# Refining a helical minibinder against a YlbF family regulator

The starting design is a 65-residue minibinder that lays two helices against a helical surface of its target, a YlbF family regulator from Lachnospiraceae.

Target sequence: MKIDDSIFAVKLYEMEEQYGKLQCRIRACEQGGREKIRSALKRAEDEYKEDTMLLEEKVRSCRSPAVKSLTKAQLDYRKKTAALMDRELSRDVHSEASSPGEDRQEAELLYAEFAMDFATLSVQQALIAALSALDRRKSAETEKSP

Starting design: NYREPTVKEYKKIVIKRIKKNIKEAKEEIEEIRNSGDPDSEDSKELIELYERFIAKRKDSIKKLQ

Computed backbone of the complex, before any changes:
Amino acid sequence: MKIDDSIFAVKLYEMEEQYGKLQCRIRACEQGGREKIRSALKRAEDEYKEDTMLLEEKVRSCRSPAVKSLTKAQLDYRKKTAALMDRELSRDVHSEASSPGEDRQEAELLYAEFAMDFATLSVQQALIAALSALDRRKSAETEKSP
Amino acid sequence: NYREPTVKEYKKIVIKRIKKNIKEAKEEIEEIRNSGDPDSEDSKELIELYERFIAKRKDSIKKLQ
């Protein structure tokens, strides 16, 4: 009950929601045809774009200059890497023993795998950040107590 | 003008998103049941996955409220 009233608890439910959607949509698309995959991809792209815009607005209104600067840098980096990846996938020819179509297919699969790895790291970084904030709060409470 | 939601307001936003996803999961189950082979092992496994998804989300809504 009490943990469900904190901002961290709400964030954790939202993160679990995203994971559940990932699991179901990938499993459904592995069984589905190309049209189902394209529909699911469009939906995922629209959701990502909308949530990115909301996060950008939250960053602009952030009252901590240091946090604002750090989160802005993360958003700029994500935008830069997405644009670079799109360009590099279009040009990827890395084996004379394979066709450009085969090279691109392999690159897209590798990129999806790395994207999942980076999502795992982002969860770990979120845990570290949350625990660091809790530690500082507990330290301040201890200093006020006898 | 963006205003940071309170925790209570954010809970409501998250619950609304979860409910939308439950509705979408129910639609996916219905699509499988109306498919050419709804009783195949693959279809049964996917329906079970969506049913677990829905059950988990209903529990999450209860805990968030």

The binder's first helix sets Tyr10 against the target's Ile7, Val10 and Lys11, then continues with mostly charged and polar contacts. Its second helix runs back from the target's Gln31 past Cys24 to Tyr13, presenting Leu46, Leu49, Phe53 and Leu64. The binder's N-terminal loop reaches the target's Glu57 and Lys58.

All structures and outcomes here are model predictions, not experimental measurements. Each trial makes substitutions in the working design, the best version so far, and is compared with it.

## 1. Ser43→Asn

Ser43→Asn yields a binder predicted to grip the target about as firmly as the working design. Ser43, on the second helix, only grazes the target's Gln31, whereas the longer asparagine forms a hydrogen bond with it. Such a bond may gain little because it replaces bonds to water. The substitution is not kept.

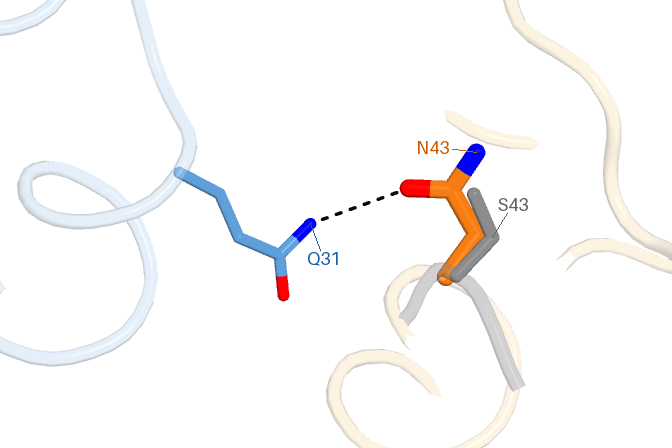
Ser43→Asn beside the target's Gln31, with the old side chain in gray, the new one in orange and target residues in blue. Each close-up shows one of several predicted models, with close polar atoms joined by dashes; the text follows the consensus of the predictions, so the two can differ.

## 2. Leu46→Phe/Leu64→Phe

Leu46→Phe/Leu64→Phe sharply reduces predicted binding. These leucines lie toward opposite ends of the second helix, Leu46 against the target's Arg27, Ala28 and Gln31, and Leu64 against its Val10 and Tyr13. The variant cannot be placed reliably on the target. A rigid ring may be too bulky at either site, and both leucines stay.

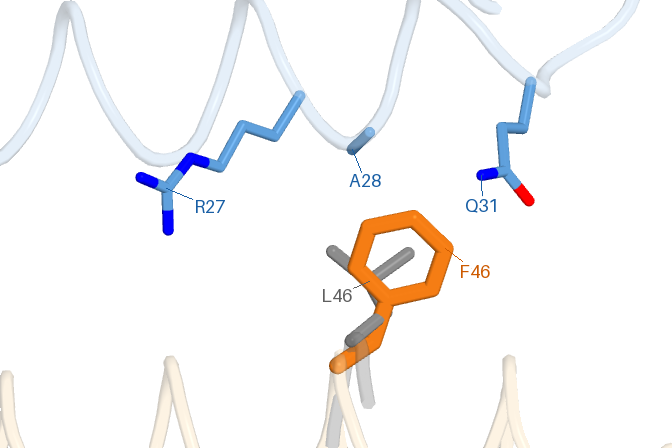
Leu46→Phe with the target's Arg27, Ala28 and Gln31.

## 3. Glu31→Gly/Leu49→Tyr

As a variant of the working design, Glu31→Gly/Leu49→Tyr is a weaker predicted binder, and it is dropped. Glu31 forms a salt bridge with the target's Lys36, while Leu49 rests on the target's Gln23, Cys24 and Arg27. The new binding geometry is uncertain. Glycine removes the charge and tends to loosen helices, and tyrosine adds bulk, so either could be responsible.

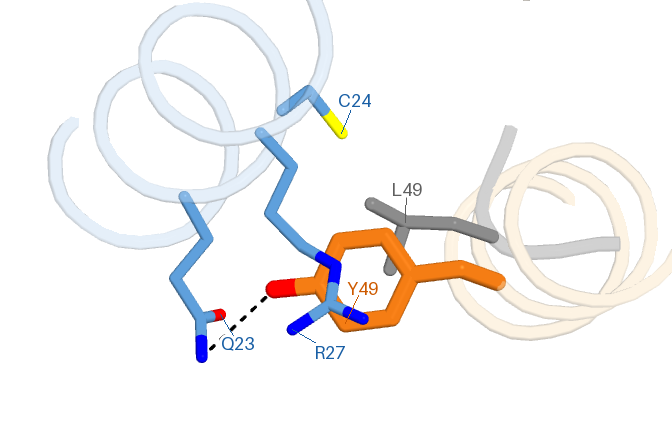
Leu49→Tyr with the target's Gln23, Cys24 and Arg27.

## 4. Tyr10→Phe/Ile18→Arg

Tyr10→Phe/Ile18→Arg probably binds more loosely, according to the prediction. Besides its nonpolar contacts, Tyr10 hydrogen-bonds to the target's Lys11 and Glu14, using a side chain whose hydroxyl phenylalanine lacks. Ile18, further along the first helix, just brushes the target's Glu17. No dependable arrangement emerges, so the missing hydroxyl is only one possible cause. Neither change is kept.

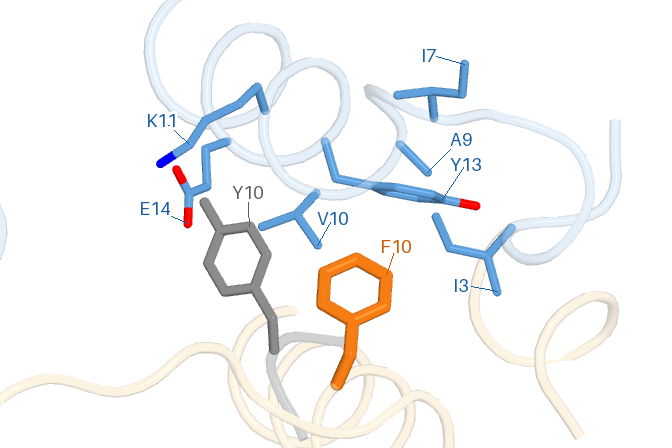
Tyr10→Phe among target residues including Ile7, Val10, Lys11 and Glu14.

## 5. Phe53→Leu/Lys63→Arg

With Phe53→Leu/Lys63→Arg, computed binding decreases. On the second helix, Phe53 covers the target's Gly20, Lys21 and Cys24, and Lys63 leans on the target's Tyr13. Leucine stays hydrophobic and arginine stays positive, yet the model cannot settle how this variant sits. The contacts do not explain the loss, and the pair is discarded.

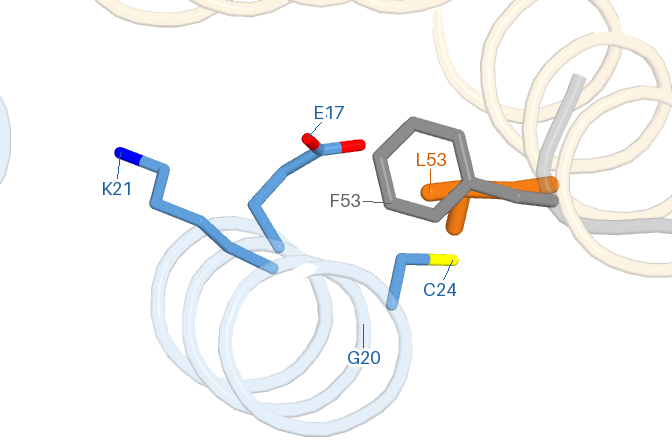
Phe53→Leu with the target's Glu17, Gly20, Lys21 and Cys24.

## 6. Leu64→Met

Leu64→Met gives a binder expected to hold the target about as firmly as before. Methionine keeps the contact with the target's Tyr13 but gives up Val10. Elsewhere, binder Glu28 replaces Glu24 as the partner of the target's Arg43, and binder Glu4 loses its bridge to the target's Lys58. A flexible hydrophobic chain seems acceptable here, but leucine stays.

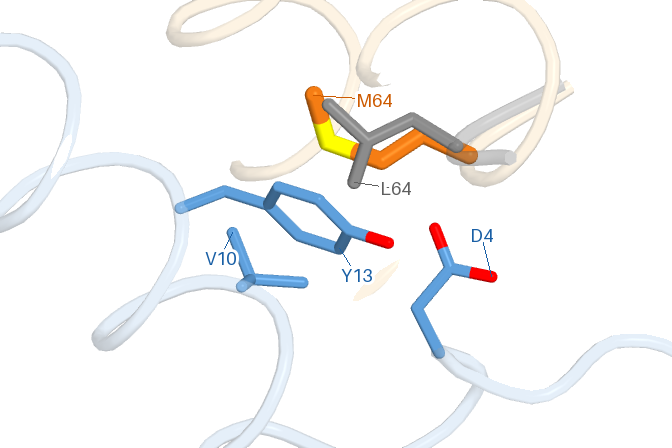
Leu64→Met with the target's Asp4, Val10 and Tyr13.

## 7. Phe53→Gln

Phe53→Gln does essentially nothing to predicted binding. Glutamine leaves the target's Gly20 and Lys21, still touches Cys24 and adds a hydrogen bond to Gln23. Binder Arg57 also loses its hydrogen bonds to the target's backbone. The new polar contact may offset the lost coverage, and the ring appears dispensable. The working design is unchanged.

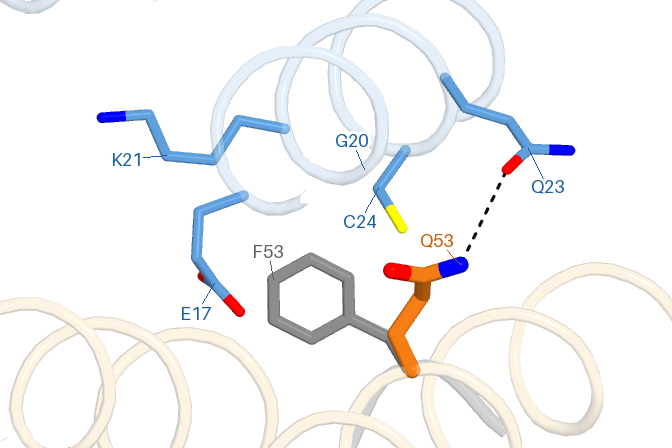
Phe53→Gln with target residues including Gly20, Lys21, Gln23 and Cys24.

## 8. Val7→Met/Tyr10→Val

Val7→Met/Tyr10→Val is a weaker binder in the model and is set aside. Both original residues touch the target's Ile7 from the start of the first helix. The variant's position is unresolved, but valine can supply neither tyrosine's broad ring nor its hydroxyl. As in trial 4, losing Tyr10 is a plausible cause, though the accompanying substitution may contribute.

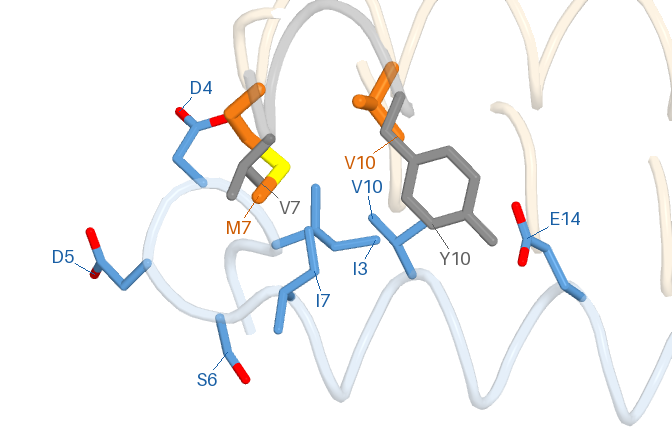
Val7→Met/Tyr10→Val with target residues including Ile7, Val10 and Glu14.

## 9. Glu24→Ala/Phe53→Glu

Glu24→Ala/Phe53→Glu is probably indistinguishable from the working design in predicted binding. Alanine gives up Glu24's salt bridges to the target's Arg25 and Arg43, but also removes a negative charge near the target's Glu47, which may compensate. Glutamate at 53 retains only the contact with the target's Cys24. Neither original side chain looks essential, though both stay.

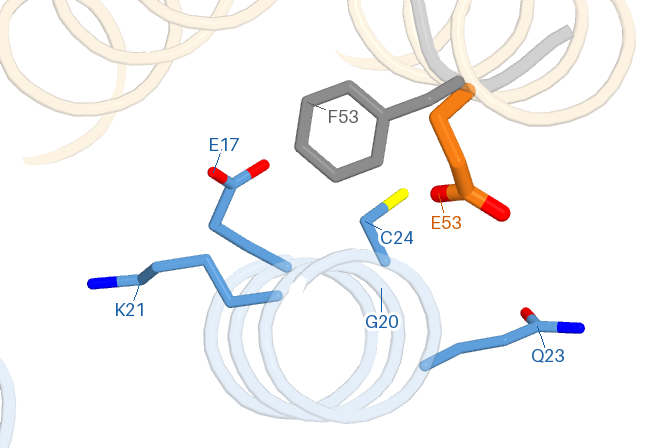
Phe53→Glu with target residues including Gly20, Lys21 and Cys24.

## 10. Glu24→Lys/Leu64→Tyr

For Glu24→Lys/Leu64→Tyr, the predicted change in binding is a decrease, and the pair is dropped. No trustworthy complex emerges. Lysine would bring positive charge toward the target's Arg25 and Arg43, plausibly a greater problem than neutral alanine. Tyrosine, like phenylalanine earlier, may crowd the target's Val10 and Tyr13, where methionine is tolerated. These effects cannot be separated.

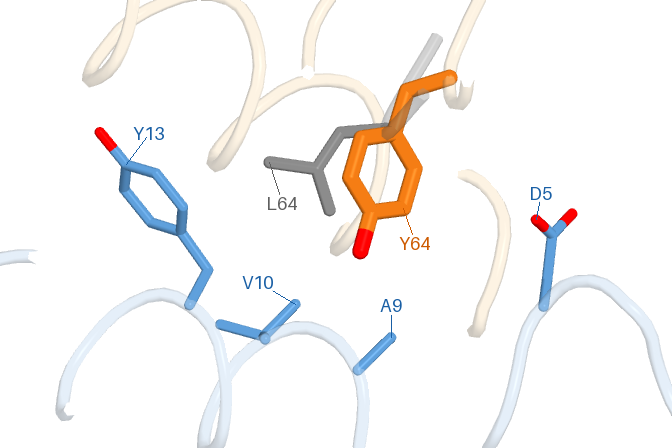
Leu64→Tyr with target residues including Val10 and Tyr13.

## 11. Val14→Thr/Lys56→Gln

Val14→Thr/Lys56→Gln leaves the predicted grip about as firm as before. Threonine, similar in shape to valine, keeps the contact with the target's Val10 and adds a hydrogen bond to its Glu14. On the second helix, glutamine loses Lys56's contact with the target's Glu16. Small gains and losses may cancel, and neither substitution is carried forward.

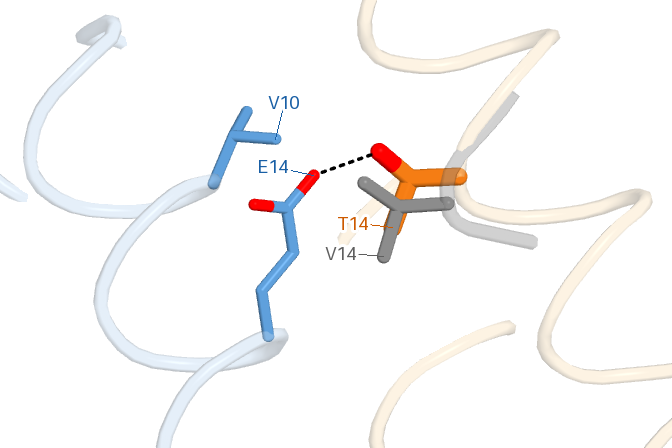
Val14→Thr with the target's Val10 and Glu14.

## 12. Asn21→Asp

Asn21→Asp greatly improves predicted binding and becomes the working design. Midway along the first helix, Asn21 touches the target's Glu17 and Lys21 and hydrogen-bonds to Glu17. Aspartate has nearly the same shape, but trades that bond for a salt bridge with the target's Lys21.

The new charge also sits near the target's Glu17, which should be unfavorable. However, binder Arg17 now pairs with that glutamate instead of the target's Asp51, plausibly easing the repulsion. This network of alternating charges seems to outweigh the contacts that binder Lys56 and Arg57 lose at the target's Glu16.

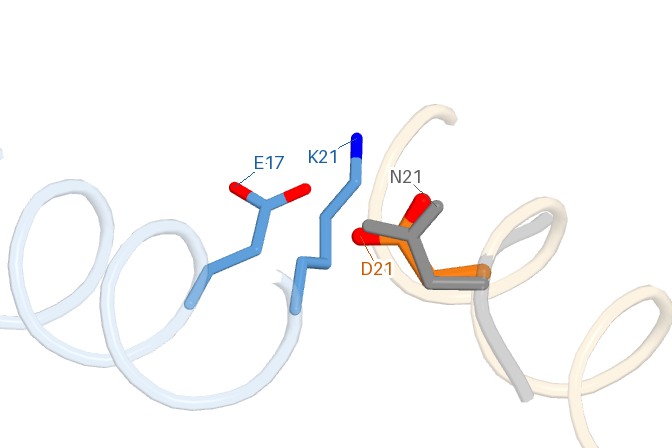
Asn21→Asp with the target's Glu17 and Lys21.

## 13. Glu4→Asp/Glu28→Val

Glu4→Asp/Glu28→Val is a far weaker predicted binder than the working design, and is not kept. In the N-terminal loop, the shorter aspartate pairs with the target's Arg63 instead of Lys58. On the first helix, valine abandons Glu28's bridge to the target's Lys36. Binder Arg17 also swings from the target's Glu17 back to Asp51, so the loss may partly reflect disruption of the central charge network.

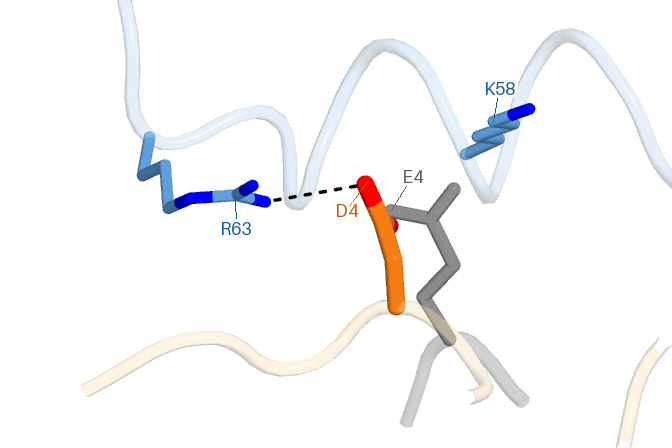
Glu4→Asp with the target's Lys58 and Arg63.

## 14. Lys56→Arg/Lys63→His

Lys56→Arg/Lys63→His probably binds more tightly, by the prediction, and both substitutions join the working design. Lys56 has no persistent partner at this stage, whereas arginine forms a salt bridge with the target's Glu16. Histidine preserves the contact with the target's Tyr13, now with a ring. Binder Glu24 loses its bridge to the target's Arg25. The Glu16 pairing is an appealing explanation, but histidine could share the credit.

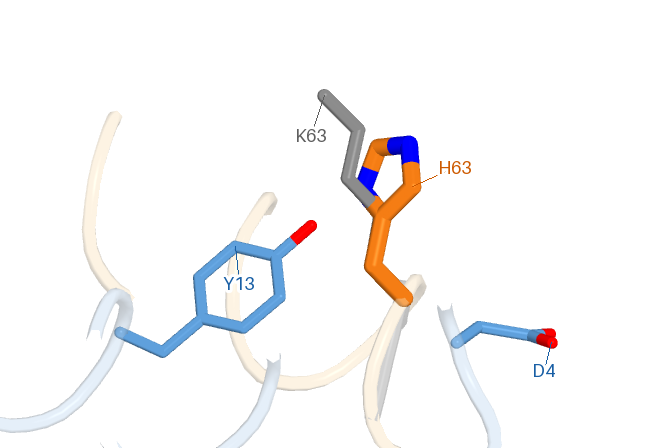
Lys63→His with the target's Asp4 and Tyr13.

## 15. Tyr2→Phe/Arg17→Glu

Tyr2→Phe/Arg17→Glu lowers computed binding and is discarded. Phenylalanine retains the loop's contacts with the target's Glu57 and Lys58. Glutamate at binder position 17, however, loses arginine's salt bridges to the target's Glu14 and Glu17 and hardly reaches the surface. Reversing the charge beside this acidic patch is the likelier cause, although it is not tested alone.

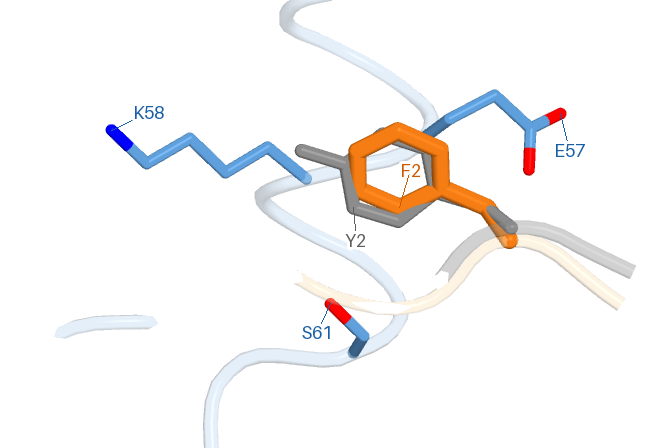
Tyr2→Phe with the target's Glu57, Lys58 and Ser61.

## 16. Glu4→Lys/Arg56→Phe

Glu4→Lys/Arg56→Phe yields a binder predicted to grip far less firmly, with no reliable placement on the target. Lysine puts a positive charge where Glu4 pairs with the target's Lys58. Phenylalanine cannot replace Arg56's bridge to the target's Glu16. Either mismatch could matter, and both original residues stay.

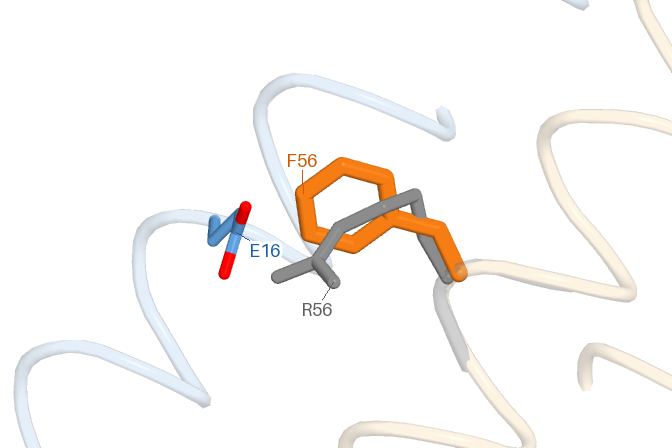
Arg56→Phe with the target's Glu16.

## 17. Arg17→Ile/Leu49→Phe

Arg17→Ile/Leu49→Phe greatly reduces modelled binding, and the pair is dropped. How it would sit is unclear. Isoleucine offers no charge to the target's Glu14 and Glu17, and phenylalanine, like tyrosine earlier, may fit poorly against the target's Gln23, Cys24 and Arg27. Both positions have now appeared in other unfavorable pairs, but neither is isolated.

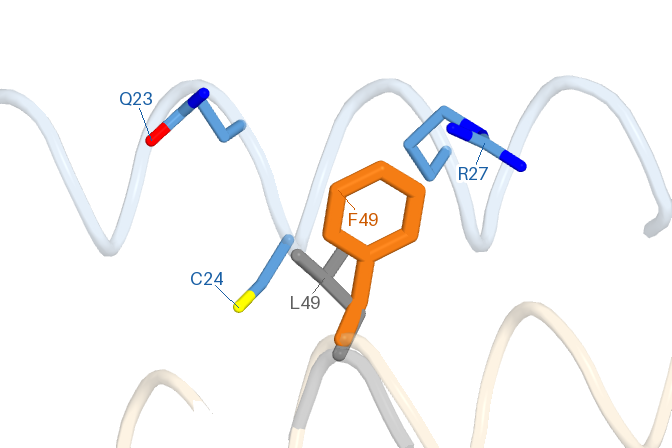
Leu49→Phe with the target's Gln23, Cys24 and Arg27.

## 18. Val14→Leu/Arg57→Met

Val14→Leu/Arg57→Met is a stronger predicted binder, and both substitutions are kept. Val14 by now only skims the target's Val10, while the longer leucine reaches its Tyr13 and Glu14. Methionine gives up Arg57's salt bridge to the target's Glu16 but lies against both Glu16 and Glu17, presumably along their carbon stems. Binder Arg56 still pairs with Glu16, and binder Glu45 gains a bridge to the target's Arg27. Closer nonpolar fit may explain the gain, though neither substitution can be credited alone.

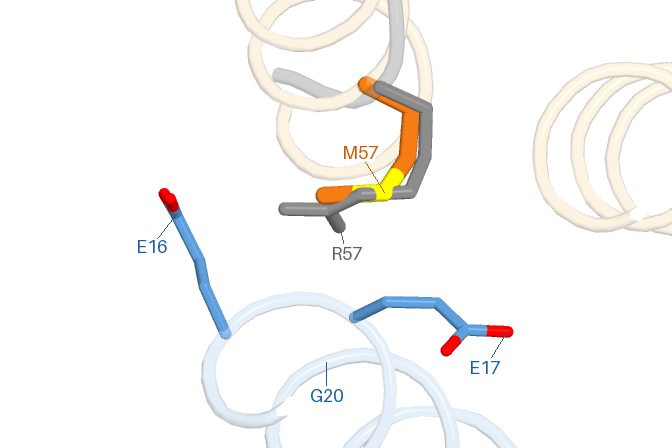
Arg57→Met with the target's Glu16, Glu17 and Gly20.

## What this target favors

The best design overall carries Val14→Leu/Asn21→Asp/Lys56→Arg/Arg57→Met/Lys63→His. It is predicted to bind far better than the starting design, with a confidently modelled interface.

Final design: NYREPTVKEYKKILIKRIKKDIKEAKEEIEEIRNSGDPDSEDSKELIELYERFIARMKDSIKHLQ

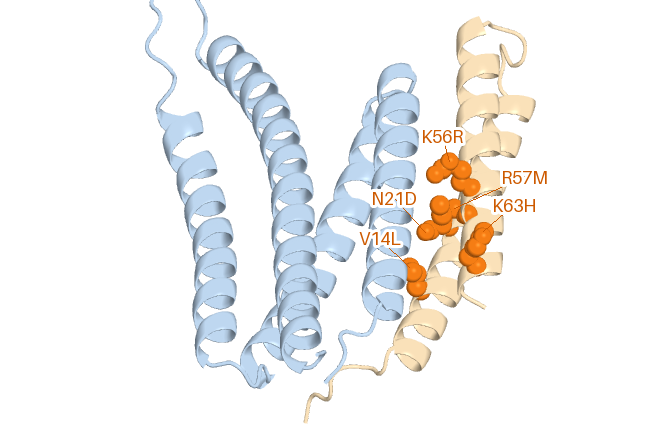
The whole final complex, with the target in pale blue, the binder in pale orange and side chains that differ from the start as orange spheres.

The predictions favor matched charges at the center of the interface. The clearest evidence is for binder Asp21 opposite the target's Lys21. Paired substitutions also support binder Arg17 facing the target's Glu14 and Glu17, and binder Arg56 facing its Glu16. Toward the edges, binder Glu4 suits the target's Lys58, while Glu28 and Glu31 suit its Lys36.

Around these charges, the predictions favor Tyr10, with its ring and hydroxyl, and nonaromatic hydrophobic side chains at binder positions 14, 46, 49, 57 and 64. His63 sits comfortably against the target's Tyr13. Position 53 tolerates glutamine or glutamate, while an added hydrogen bond at 43 brings no predicted gain.

The changes to avoid, on the evidence of pairs alone, are aromatic rings at binder positions 46, 49 and 64, replacement of Tyr10 or Arg17, and positive charges at 4 or 24, which already face basic target residues.